# Mutating a helical minibinder against ATG12

The target was the ubiquitin-like protein ATG12 from Ascidiacea.

Target sequence: EDAKTEDDRPTKVDVLLRPAGDAPILKKKKWQVDSAKTVEWVVGFLRKLLKCEDSDSLFLYVNQAFAPSPDRDIGSLYECFGSDEKLVLHYAKTQAWG

Starting binder sequence: SLSMEEYQERLFEFYRLAQKDPEIRREWRKYRRELRKFARKIRESGSMEEFRRRYPRDYEEYVRTLERMVKAYERAKRKLAAQQ

Every structure and every effect on binding described here was computed, not measured.

1. R43H, in the binder's second helix, was predicted to bind far worse than the starting design. Arg43 had formed a salt bridge with target Asp84 while lying against the like-charged Lys86. The variant could not be placed reliably on the target, so it was unclear whether the missing bridge or the histidine itself was at fault. The starting sequence remained the working design.

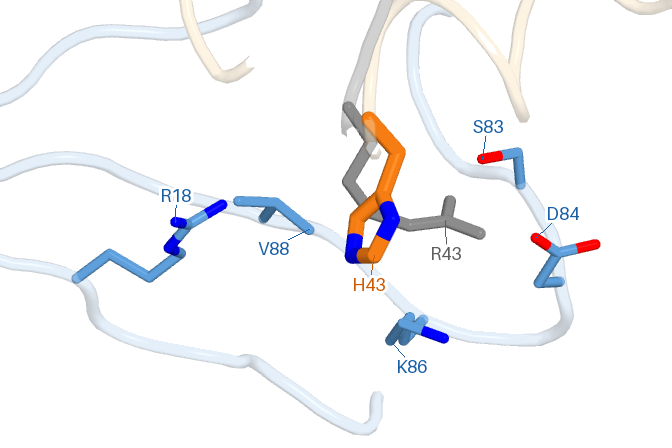
R43H overlaid on the earlier pose near target Asp84 and Lys86, with the old side chain gray, the new one orange and target residues blue. Here and below, any dashes link polar atoms that lie close in one sampled model; a bond that most other predictions lack is treated as absent in the text.

2. Q19D, in the first helix, was expected to hurt binding and was dropped. Neither glutamine nor aspartate made steady contact with the target, although binder Glu5 lost its packing against target Ala65. The contacts at the mutated site did not explain the result.

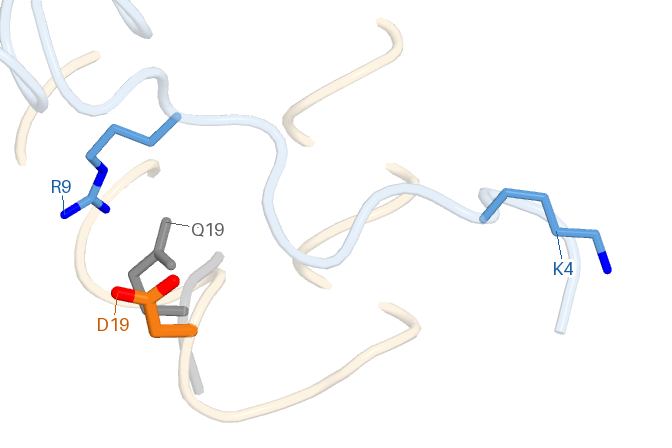
Q19D with target Lys4 and Arg9.

3. With R25Q and W28N in the second helix and S47Y in the following loop, predicted binding was much weaker. In the working design, Arg25 had touched target Ala3, Trp28 had rested on target Glu79 and Cys80, and the Ser47 backbone had hydrogen-bonded to target Gln64. No dependable complex emerged, and the variant was discarded. Losing the broad tryptophan ring may have contributed, but the three effects could not be separated.

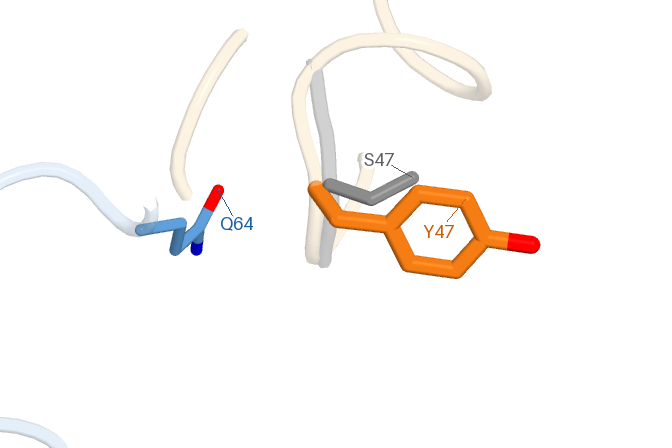
S47Y overlaid on the earlier pose beside target Gln64.

4. E5Q, near the start of the first helix, was predicted to be helpful and entered the working design. Glu5 had lain against target Ala65, whereas Gln5 lay against Phe66. The backbone of binder Ile42 gained a hydrogen bond to target Gln64, and binder Gln8 stopped packing against target Asn63. Glutamine is about the size of glutamate but uncharged, which probably made it easier to accommodate beside these nonpolar residues.

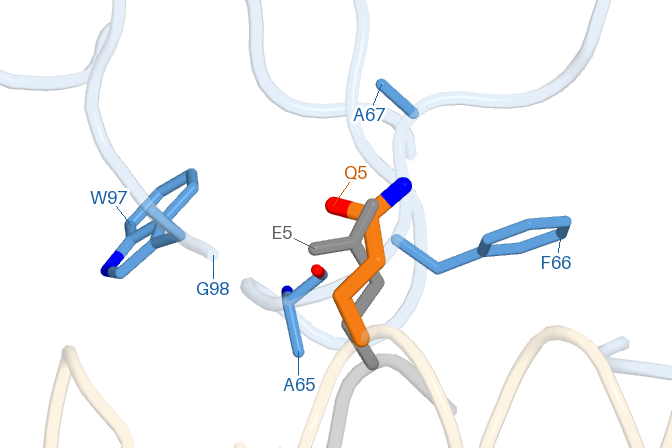
E5Q with target Ala65, Phe66 and Ala67.

5. The variant combining F12Y in the first helix with R25V and R32Y in the second was expected to be a far weaker binder and was rejected. Phe12 had nestled among target Arg72, Ser76, Leu77, Cys80 and Phe81. Both binder arginines had paired with target Asp7, and Arg32 had also hydrogen-bonded to the backbone of target Glu79. Burying a hydroxyl or removing those polar links could have been costly, but the variant's placement was too uncertain to tell.

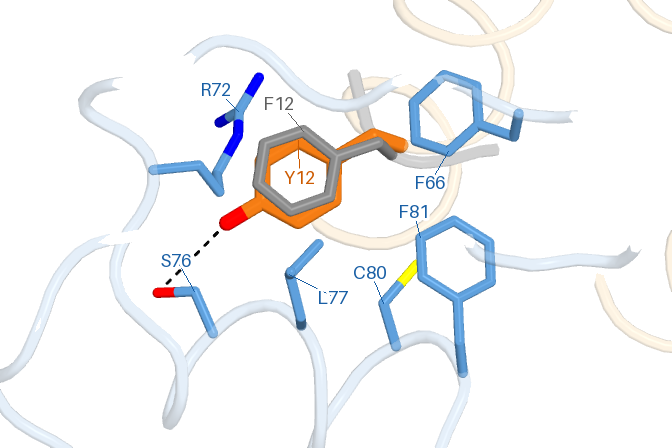
F12Y among target Phe66, Arg72, Leu77, Cys80 and Phe81.

6. Q8M in the first helix and R29Y in the second left predicted binding about the same, so the working design stood. Met8 gave up glutamine's hydrogen bond to target Asn63 but reached Phe81 as well as Phe66. Tyr29 exchanged a salt bridge with target Asp7 for contacts with Ala3 and Lys4. Polar links also formed and broke elsewhere, and the gains and losses may have cancelled.

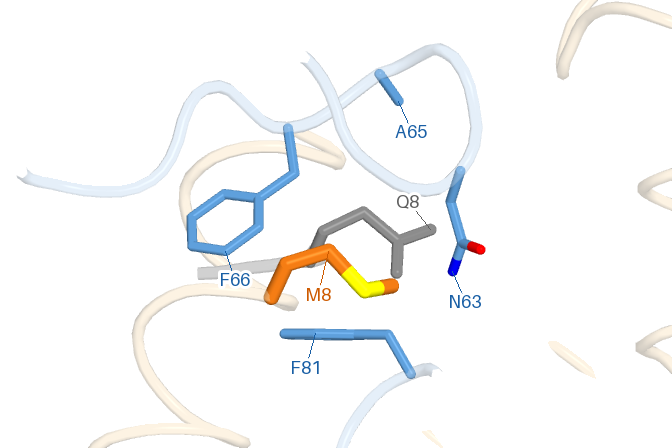
Q8M with target Asn63, Phe66 and Phe81.

7. Together, Q8M, F12L and R43D were predicted to bind better, and all three were carried forward. The flexible, nonpolar Met8 again spanned target Phe66 and Phe81, while Leu12 kept all of phenylalanine's target neighbors and added Phe66. Asp43 formed a salt bridge with target Arg18, replacing the one to Asp84 and removing a positive charge from beside Lys86. A closer hydrophobic fit and better charge matching were both plausible causes, but no single mutation could be credited.

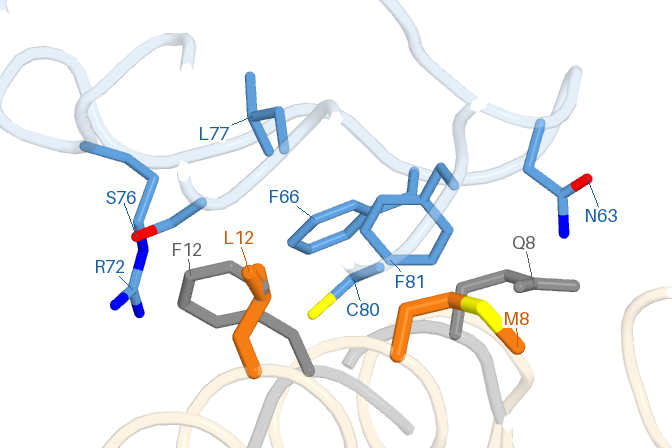
F12L and Q8M with target Phe66, Leu77, Cys80 and Phe81.

8. Y15S in the first helix, paired with M48Y in the third, was predicted to be harmful, and neither was kept. Tyr15 had covered target Ser76, Glu79 and Cys80 and hydrogen-bonded to Arg9, whereas the small serine only grazed Cys80. Tyr48 retained methionine's contact with target Ala65 and added hydrogen bonding to Asn63. That gain apparently did not make up for the missing ring and for contacts lost by binder Arg32.

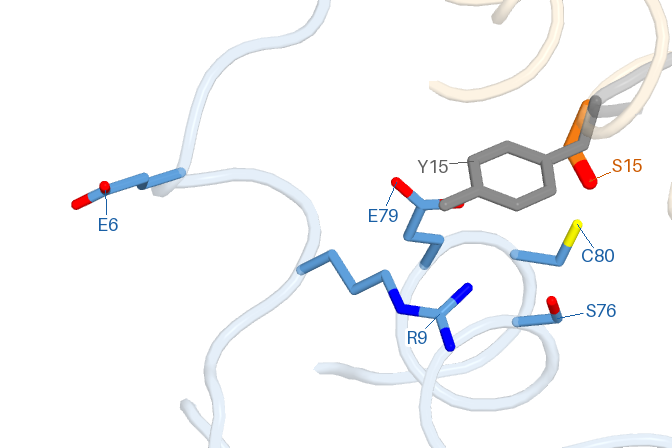
Y15S with target Arg9, Ser76, Glu79 and Cys80.

9. Q5E, Y15A and D43R were expected to hurt greatly, and the working design was retained. Glu5 still touched target Phe66 but lacked glutamine's hydrogen bond to the Ala67 backbone. Ala15 scarcely reached target Cys80, and Arg43 found no steady partner in place of target Arg18. The variant undid two earlier mutations while removing the Tyr15 ring, so the damage may have been cumulative.

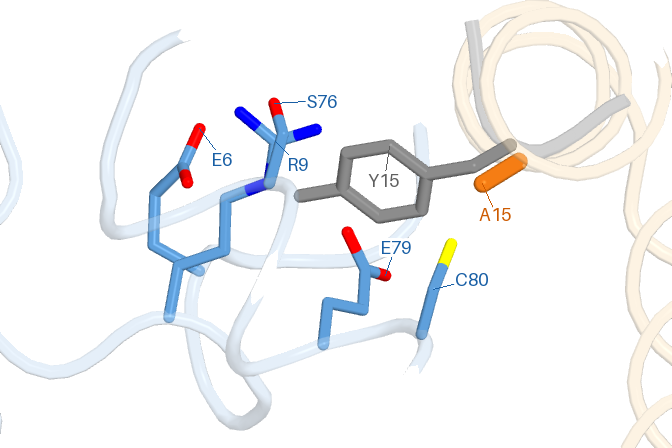
Y15A with target Arg9, Ser76, Glu79 and Cys80.

10. After R32Y and R36T, a turn apart in the second helix, predicted binding was far weaker, and both were set aside. Arg32 had run along target Glu79, Cys80 and Phe81, hydrogen-bonding to the backbone at Glu79, Cys80 and Gly82. Arg36 had only brushed target Gly82. The variant gave no trustworthy binding geometry. R32Y had also appeared in variant 5, suggesting, without proving, that tyrosine poorly replaced arginine's many hydrogen-bond donors at the end of this target helix.

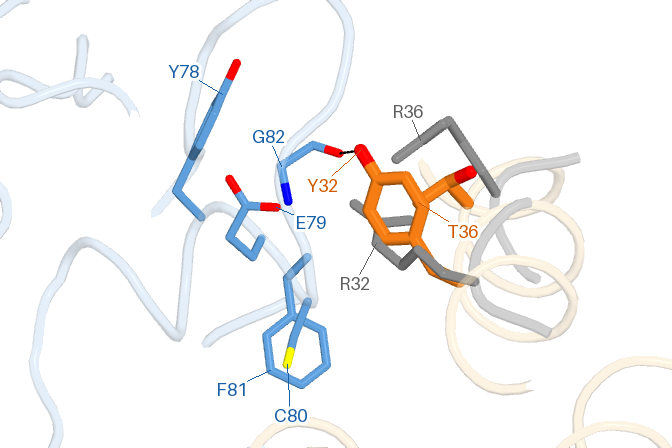
R32Y and R36T with target Glu79, Cys80, Phe81 and Gly82.

11. A variant carrying L11V and Y15N in the first helix and R29Q in the second was predicted to bind worse and was not adopted. Val11 touched target Cys80 and Phe81, as leucine had. Asn15 hydrogen-bonded to target Glu79 but lost Arg9 and Ser76, and Gln29 lost contact with target Ala3. The shorter side chains probably covered less of the target, a shortfall the new hydrogen bond did not appear to offset.

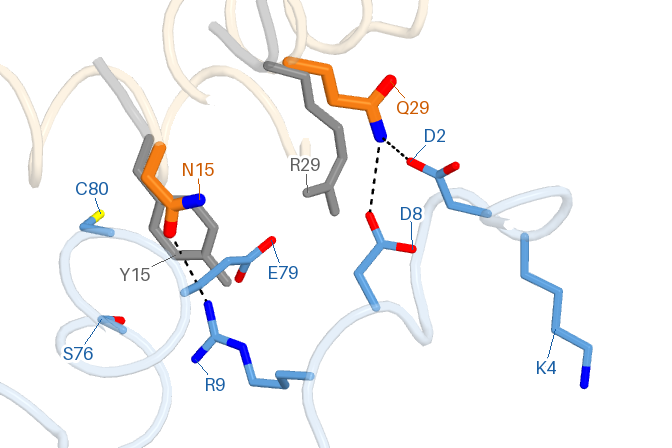
Y15N and R29Q with target Lys4, Arg9, Ser76, Glu79 and Cys80.

12. R16D in the first helix and A39Y in the second were expected to help, and both joined the working design. Neither position had been in steady contact with the target. Asp16 now formed a salt bridge with target Arg72, which an arginine would tend to repel. Tyr39 reached target Asn63, Phe81 and Ser83 and hydrogen-bonded to the Cys80 backbone. Binder Arg32 meanwhile left target Cys80 and Phe81 and formed a salt bridge with Glu79. The charge pair, the added ring or both could have supplied the gain.

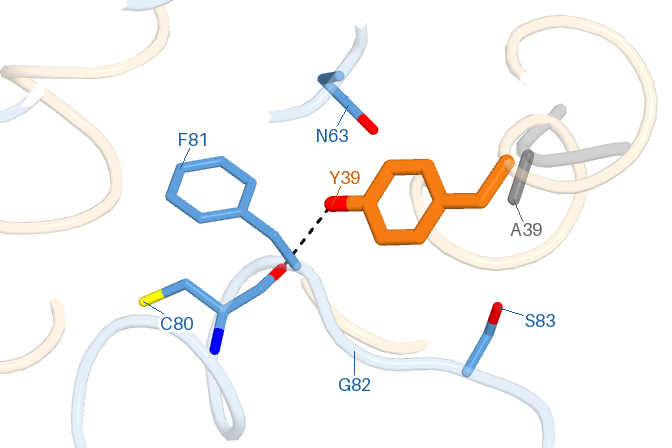
A39Y with target Asn63, Cys80, Phe81 and Ser83.

13. The combination of L11I, L12W and D16S, all in the first helix, was predicted to be very harmful and was discarded. Ile11 preserved leucine's contacts with target Cys80 and Phe81. Trp12, however, held only target Arg72 and Cys80, losing Phe66, Ser76, Leu77 and Phe81, and Ser16 gave up the salt bridge to target Arg72. Tryptophan was probably too bulky for the site, although the lost charge pair may have shared the blame.

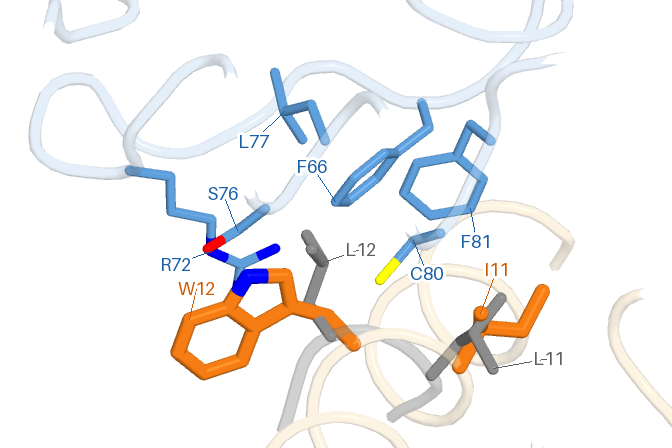
L12W and L11I with target Phe66, Arg72, Cys80 and Phe81.

14. With L12S and Y15L, the design was expected to be a weaker binder, so neither mutation was retained. Ser12 made only glancing contacts where leucine had fitted closely. Leu15 still covered target Ser76, Glu79 and Cys80 but could not hydrogen-bond to Arg9, and binder Arg32 lost its bridge to target Glu79. A small polar residue at position 12 likely left the hydrophobic site underfilled.

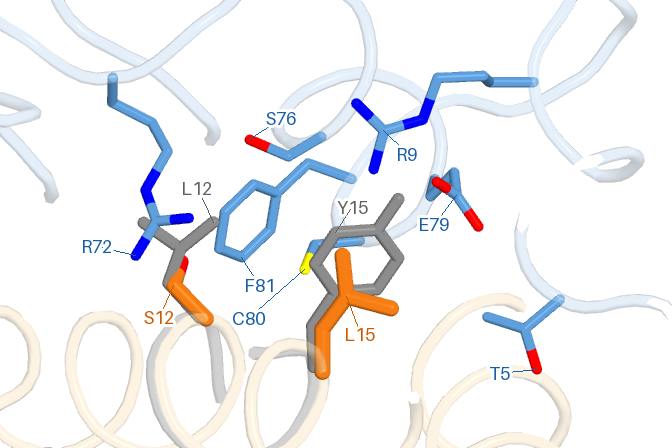
L12S and Y15L with target Arg9, Ser76, Glu79, Cys80 and Phe81.

15. S47N, in the loop after the second helix, was predicted to be harmless but no improvement, and it was not carried forward. Ser47 had lightly touched target Gln64 and Trp97, and Asn47 merely grazed Gln64. An exchange of small polar residues at the rim of the interface seemed to matter little.

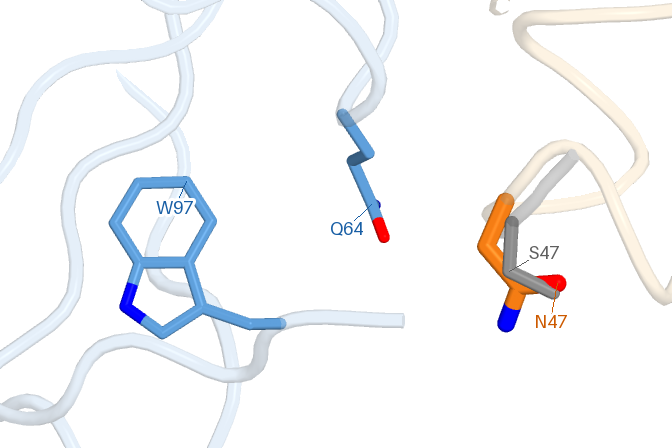
S47N with target Gln64 and Trp97.

16. W28F and D43N, both in the second helix, left predicted binding essentially unchanged, and the working design stayed as it was. Phe28 kept target Cys80 but lost Glu79. Asn43 replaced the salt bridge to target Arg18 with a hydrogen bond from its own backbone and also touched target Val88. A negative charge at position 43 thus appeared dispensable, perhaps because the new contacts compensated.

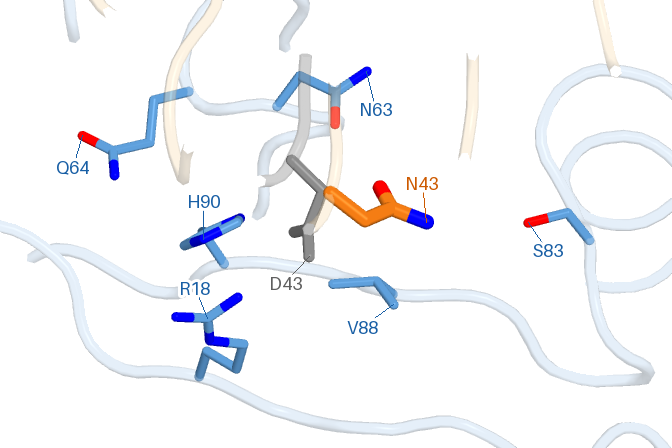
D43N with target Arg18, Gln64 and Val88.

17. W28F combined with R29Y was expected neither to help nor to hurt, and the pair was not adopted. Phe28 again rested only on target Cys80. Tyr29 hydrogen-bonded to target Glu79, whereas arginine had just skimmed Thr5. Together with variant 16, this suggested that a smaller aromatic ring could serve at position 28.

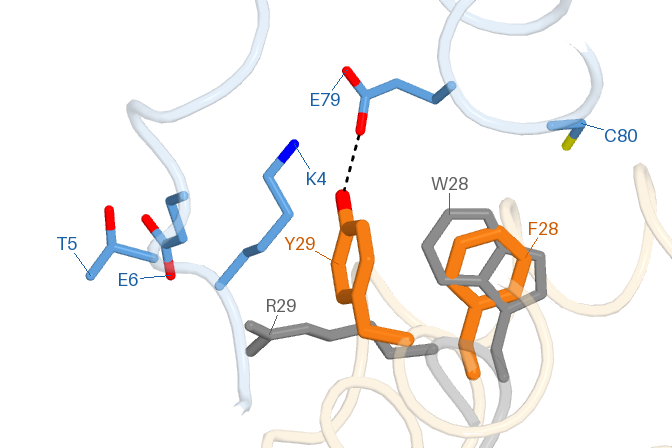
R29Y and W28F with target Thr5, Glu79 and Cys80.

The best design overall was variant 12, which carried E5Q, Q8M, F12L, R16D, A39Y and R43D and was predicted to bind far better than the starting design.

Final binder sequence: SLSMQEYMERLLEFYDLAQKDPEIRREWRKYRRELRKFYRKIDESGSMEEFRRRYPRDYEEYVRTLERMVKAYERAKRKLAAQQ

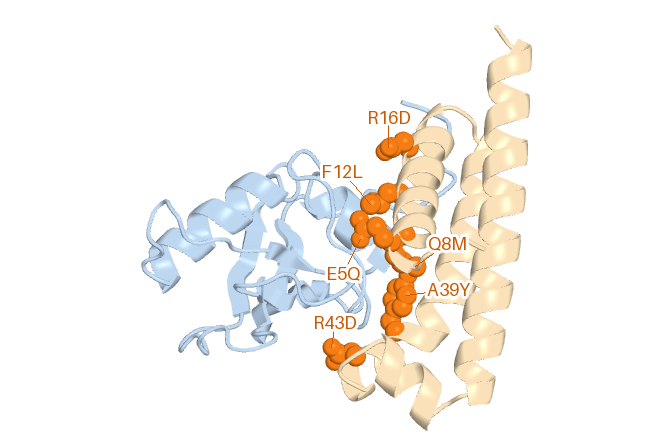
The final complex, with the target pale blue, the binder pale orange and side chains that differ from the start as orange spheres.

The predictions favored a binder that covered the target's nonpolar patch of Phe66, Leu77, Cys80 and Phe81 with medium-sized hydrophobic side chains, here Met8, Leu11 and Leu12. Aromatic residues at binder positions 15, 28 and 39 extended this coverage around target Cys80, with either tryptophan or phenylalanine tolerated at 28. Neutral Gln5 was preferred to glutamate beside target Phe66, the only gain traced to a single mutation. Around this core, the favored charges complemented the target's: binder Asp16 and Asp43 faced target Arg72 and Arg18, while binder Arg25, Arg32 and Arg40 faced target Glu6, Glu79 and Asp84. Asparagine also appeared acceptable at positions 43 and 47.

On the binder, the predictions disfavored histidine at 43 and aspartate at 19, each tested alone. Combined mutations gave less direct evidence against shrinking Tyr15, placing serine, tyrosine or tryptophan at 12, and replacing Arg32 with tyrosine.